Q: The target is an Lrp/AsnC ligand binding domain-containing protein from Paracoccus: MRPVFVQFRCTPGKTYEVADAIYDREVVSELYSTSGEYDLLAKVYVPEDEDVGHYLSERLFDIPGINRTLTTMTFRAF

The starting antibody Fv is: VH: EVQLVESGGGLVQPGGSLRLSCAASGFGYPILTMHWVRQAPGKGLEWVGWIPFRIGETDYADSVKGRFTISADTSKNTAYLQMNSLRAEDTAVYYCARLSVTSAYWGQGTLVTVSS VL: DIQMTQSPSSLSASVGDRVTITCRASQDIDDYLAWYQQKPGKAPKLLIYSADRLQSGVPSRFSGSGSGTDFTLTISSLQPEDFATYYCQQYDSYPYTFGQGTKVEIK

Where do they meet?

A: Mainly along the target's helix from Y16 to R25, and at loop residues T11, K14, E26 and D62 to G65. Antibody residues carry H: or L: and are numbered sequentially along each chain; target residues have no prefix. Every structure and change in binding here is computed, not measured.

Q: H:L32 packs on A19, D20 and Y23, and its backbone hydrogen-bonds to D20. Does the H:L32I variant lose predicted affinity?

A: No, predicted affinity is preserved. Isoleucine keeps those contacts and adds Y16 without clear benefit, so the parent sequence stays.

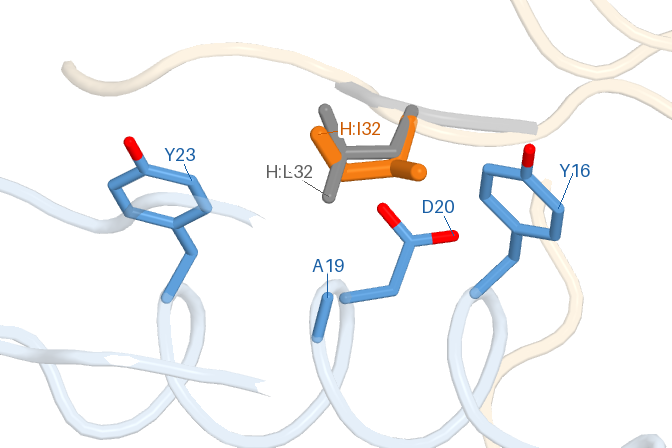
H:L32I beside Y16, A19, D20 and Y23, with the old side chain gray, the new one orange and target residues blue. Dashes in these pictures mark polar contacts in a single prediction; some don't hold up in repeat predictions, and the text doesn't count them.

Q: H:Y29 lies against Y23, D24 and E26 and hydrogen-bonds to D24; H:P30 touches Y23, and H:P52 touches Y16. Are H:Y29N, H:P30I and H:P52M together expected to strengthen binding?

A: No, they are predicted to weaken it greatly. No reliable binding arrangement emerges, and the edits cannot be judged separately.

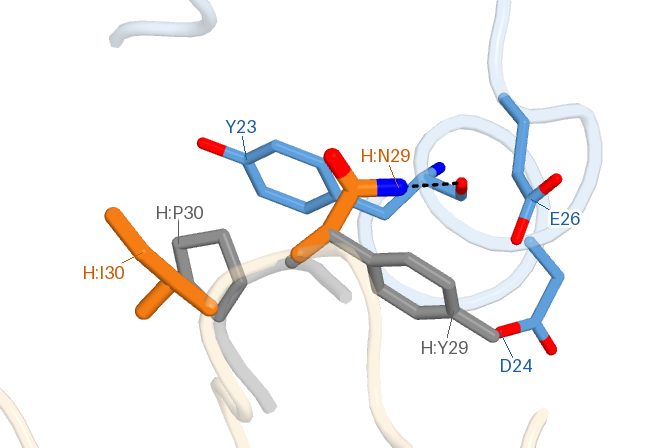
H:Y29N and H:P30I with Y23, D24 and E26.

Q: Is weaker binding predicted for H:Y29I alone, replacing that same tyrosine?

A: Yes, far weaker binding is predicted, again with no dependable pose. Isoleucine lacks both the ring and the hydroxyl, which may anchor this end of the site.

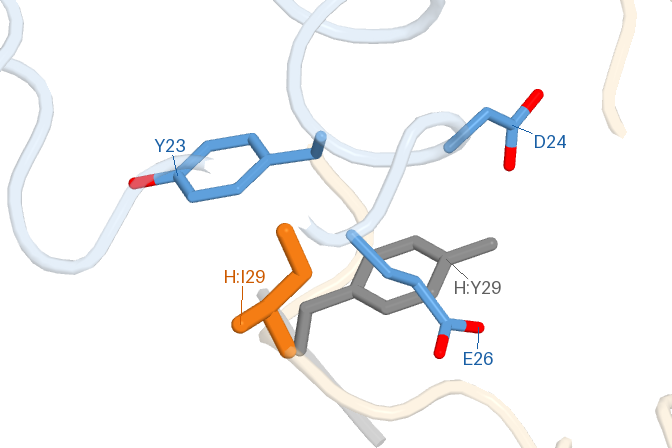
H:Y29I with Y23, D24 and E26.

Q: H:I55 makes a backbone hydrogen bond to Y16. Is H:I55D predicted to be affinity-maturing?

A: Yes, it is predicted to mature affinity, and it joins the parent sequence. The bond is unchanged, so the contacts don't explain the gain.

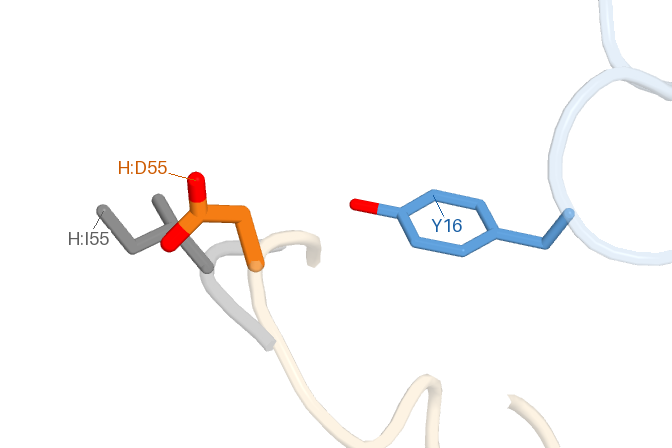
H:I55D with Y16.

Q: With H:D55 in place, does H:L32I, at the leucine against A19, D20 and Y23, lose predicted affinity?

A: Yes, predicted affinity is lost. Isoleucine adds Y16 just as before, so the reason is unclear, though its effect may depend on the surrounding sequence.

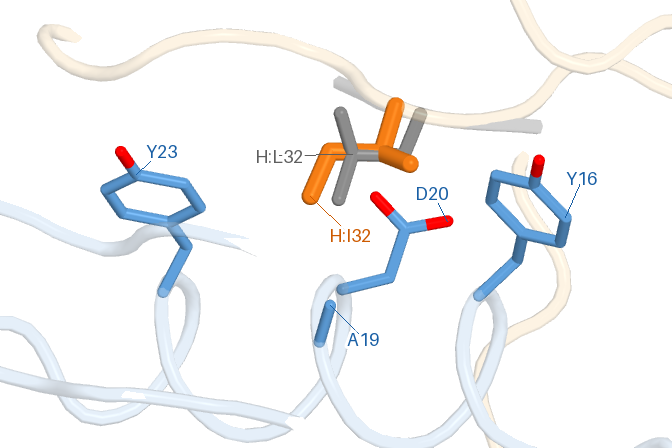
H:L32I with Y16, A19, D20 and Y23.

Q: H:G28 has no steady contact with the target. Is H:G28T predicted to strengthen binding?

A: No, it is expected to weaken it. Threonine only grazes E26, and the loop may need glycine's backbone freedom.

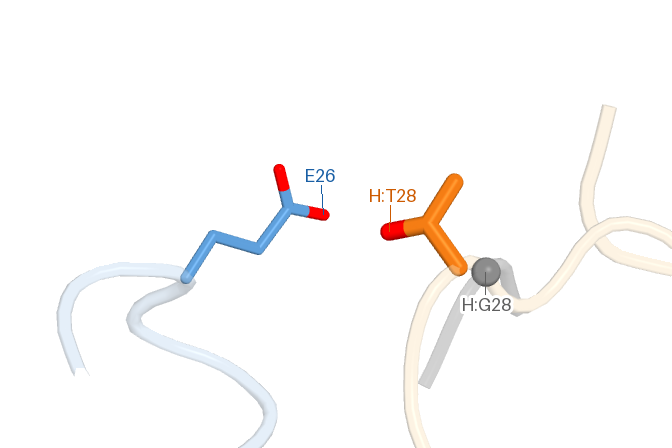
H:G28T with E26.

Q: H:P30 rests on Y23. Is the H:P30F variant expected to bind less well?

A: Yes, much weaker binding is expected. Phenylalanine finds no lasting contact, H:Y29 leaves E26, and a backbone hydrogen bond between H:V101 and E17 disappears. Proline probably holds the loop in shape.

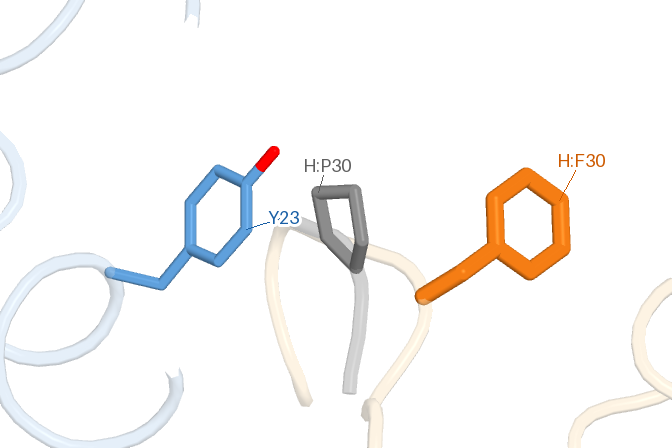
H:P30F with Y23.

Q: L:Y32 hydrogen-bonds to T11 and packs against K14. Would L:Y32T be expected to mature affinity?

A: No, it erodes predicted affinity. Both contacts go, as does the bond from H:V101 to E17. Threonine seems too short to reach the target.

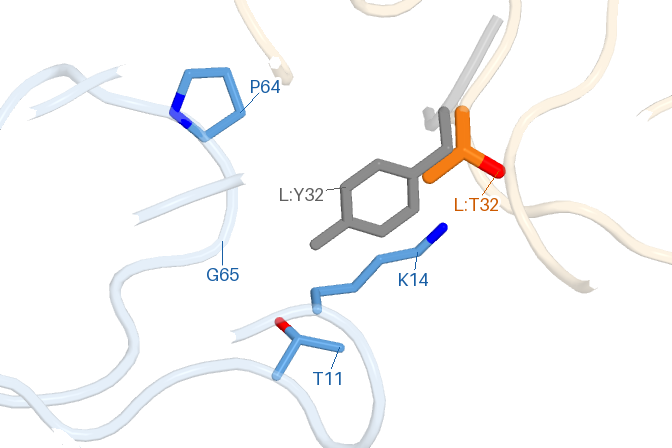
L:Y32T with T11, K14, P64 and G65.

Q: L:Y91 bonds to K14 through its backbone. Does the L:Y91D variant lose predicted affinity?

A: No, affinity is predicted to hold, and the parent sequence stays. The K14 bond survives, presumably because it needs no particular side chain. The bond from H:V101 to E17 goes again, so that loss alone need not be costly.

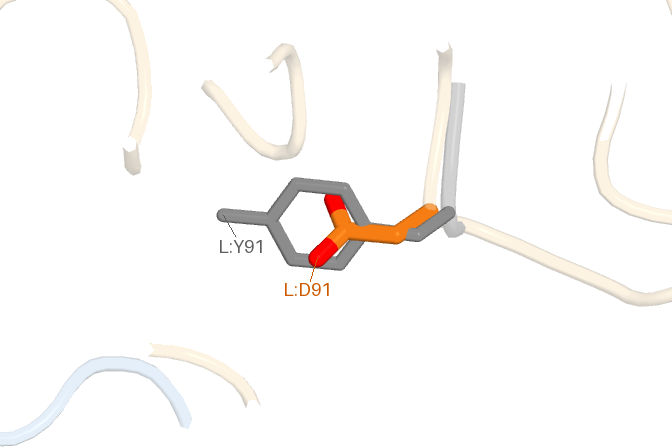
L:Y91D, with no target residue near enough to draw.

Q: H:P52 packs on Y16, H:D55 has a backbone bond to it, and L:R53 currently has no steady partner. Are H:P52A, H:D55T and L:R53S expected to strengthen binding?

A: No, far weaker binding is predicted. H:A52 and H:T55 still contact Y16 and L:S53 stays free, but the antibody shifts and H:T33 loses its backbone bond to D20. Which edit causes this is unresolved.

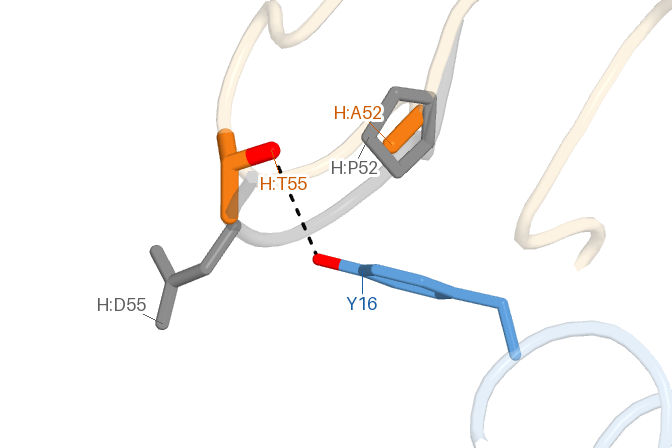
H:P52A and H:D55T with Y16.

Q: Besides H:D55's bond to Y16, H:G56 brushes that residue, and L:Y94 hydrogen-bonds to E17. Is weaker binding expected with H:D55S, H:G56A and L:Y94S?

A: Yes, weaker binding is predicted. H:S55 hydrogen-bonds to Y16, but H:A56 and L:S94 make no steady contact, and H:W50 trades Y16 for E17. Losing the tyrosine's bond may contribute, though it is not tested alone.

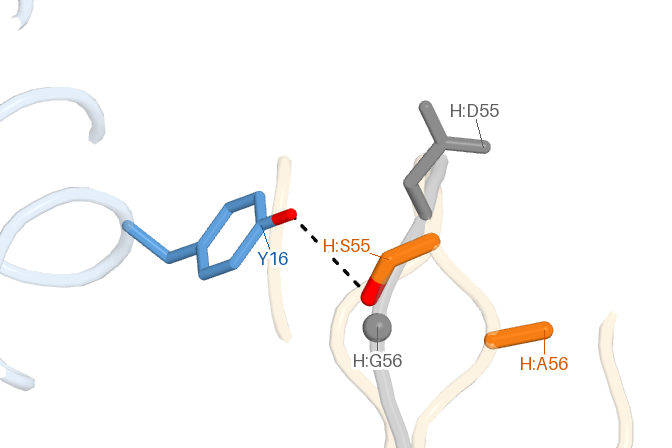
H:D55S and H:G56A with Y16.

Q: H:L32 sits on A19, D20 and Y23, H:P52 on Y16, and L:Y32 on T11 and K14. Are H:L32S, H:P52I and L:Y32F predicted to be affinity-maturing?

A: No, predicted affinity erodes sharply. The antibody docks differently, with H:S32 bonding to R25 and D62, H:I52 on P64, and L:F32 on N67 and R68. Changing three contact points at once apparently unseats it.

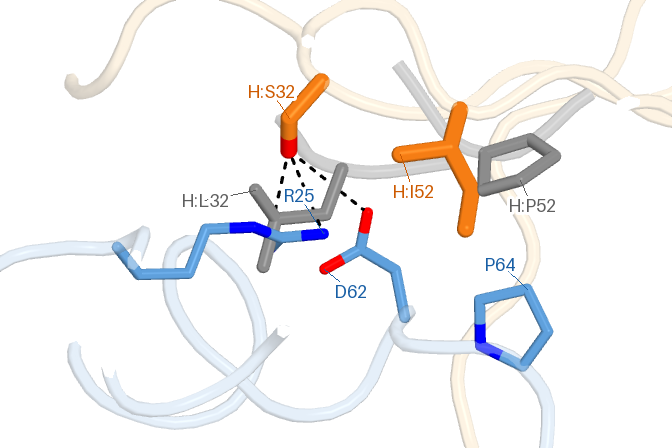
H:L32S and H:P52I with R25, D62 and P64, the old binder laid onto the new pose.

Q: Take H:L32 on the helix and L:Y32 on T11 and K14 again, plus H:D55 at Y16. Does a variant with H:L32I, H:D55I and L:Y32W lose predicted affinity?

A: No, it gains predicted affinity and becomes the parent sequence. H:I32 adds Y16, the restored H:I55 keeps the backbone bond, and H:T102 leaves A21 and I63. L:W32 gives up the hydrogen bond but spreads over T11, K14, P64 and G65. Only this tryptophan separates the variant from the earlier, neutral H:L32I variant, so its broader ring is the likely source of the gain.

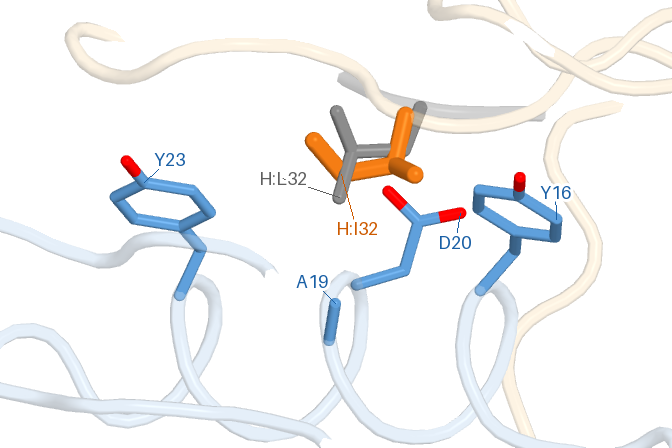
H:L32I with Y16, A19, D20 and Y23.

Q: H:P30 touches Y23; H:V101 packs on E17, V18 and P64, with a backbone bond to E17; and L:R53 now bonds to the D62 backbone. Are H:P30K, H:V101M and L:R53D predicted to strengthen binding?

A: No, they are expected to weaken it severely, and no trustworthy pose forms. Losing the proline, crowding the valine's niche or bringing negative charge near D62 could each be responsible.

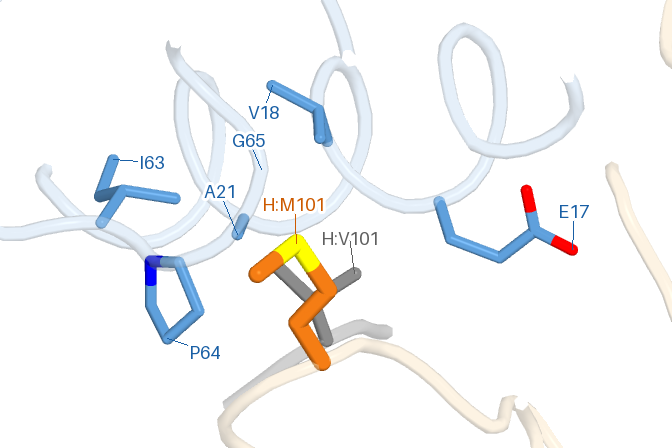
H:V101M with E17, V18, A21, I63, P64 and G65, the variant laid onto the earlier design's pose.

Q: H:G28 still makes no steady contact. Is H:G28T predicted to bind less well than this parent sequence?

A: Yes, weaker binding is expected. Threonine gains no contact, and H:I55 loses its bond to Y16. A second loss here supports a structural role for glycine.

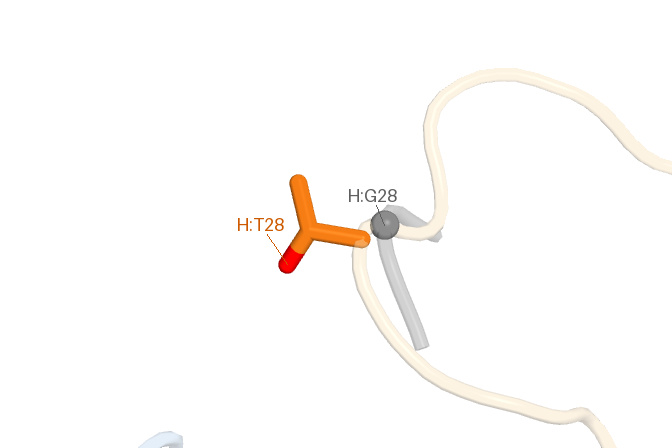
H:G28T, with no target residue near enough to draw.

Q: H:Y29 still spans Y23, D24 and E26, hydrogen-bonding to D24. Would H:Y29L be expected to mature affinity?

A: No, predicted affinity falls steeply. Leucine keeps only Y23. As with isoleucine, hydrophobic bulk seems a poor substitute for a ring and hydroxyl beside these acidic residues.

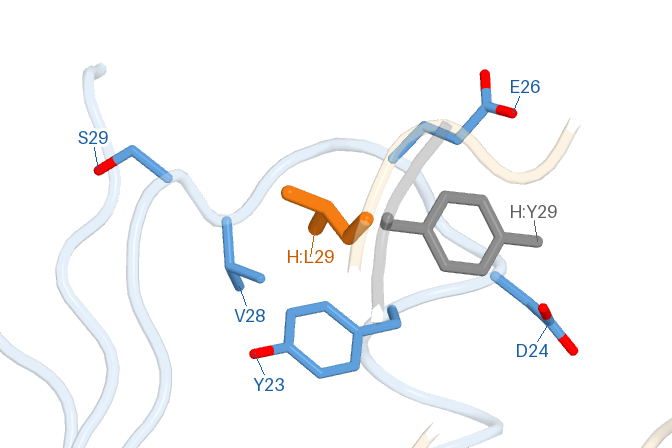
H:Y29L with the target's Y23, D24, E26, V28 and S29.

Q: H:T102 now packs only on P64. Does the H:T102D variant lose predicted affinity?

A: No, it is predicted to gain affinity, and the edit is kept. Aspartate stays on P64 and forms a salt bridge with R25, which apparently outweighs the like charge of nearby D24.

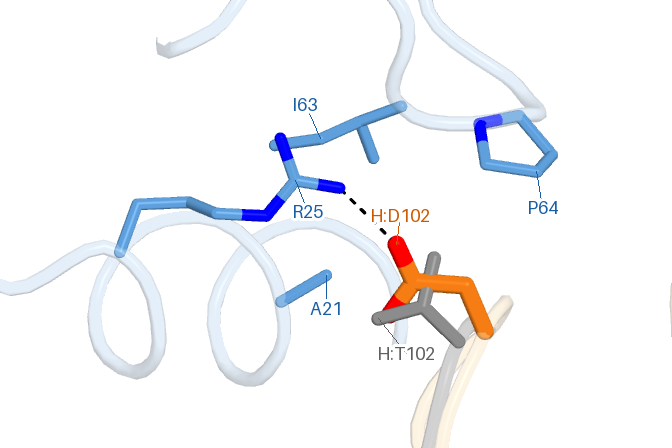
H:T102D with A21, R25, I63 and P64.

Q: Which design is best overall?

A: The one carrying H:L32I, H:T102D and L:Y32W, with H:I55 as it began. It is predicted to bind far better than the start, with a confidently modelled interface. Its sequence is: VH: EVQLVESGGGLVQPGGSLRLSCAASGFGYPIITMHWVRQAPGKGLEWVGWIPFRIGETDYADSVKGRFTISADTSKNTAYLQMNSLRAEDTAVYYCARLSVDSAYWGQGTLVTVSS VL: DIQMTQSPSSLSASVGDRVTITCRASQDIDDWLAWYQQKPGKAPKLLIYSADRLQSGVPSRFSGSGSGTDFTLTISSLQPEDFATYYCQQYDSYPYTFGQGTKVEIK

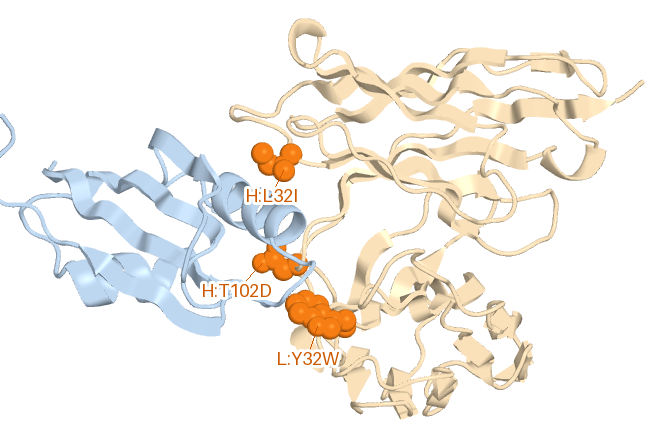
The final complex, target pale blue and binder pale orange, with side chains that differ from the start as orange spheres.

Q: What does this target want from a binder?

A: The predictions favor tyrosine at H:29 for Y23, D24 and E26, flanked by H:G28 and H:P30. They also favor a broad aromatic at L:32 across T11, K14, P64 and G65, and an acid at H:102 facing R25. Leucine or isoleucine at H:32 covers the helix, while H:55 and L:91 look more tolerant.

The modelled interface also rests on residues never varied alone. H:T33, H:R98 and H:S103 supply hydrogen bonds or positive charge for D20 and D24, and L:Y94 and L:Y96 offer hydroxyls to E17. H:W50 and H:P52 pack on Y16, and H:V101 fits among E17, V18 and P64.

The predictions argue against aliphatic replacements for H:Y29, a small residue at L:32, and giving up the glycine or proline on either side of H:Y29.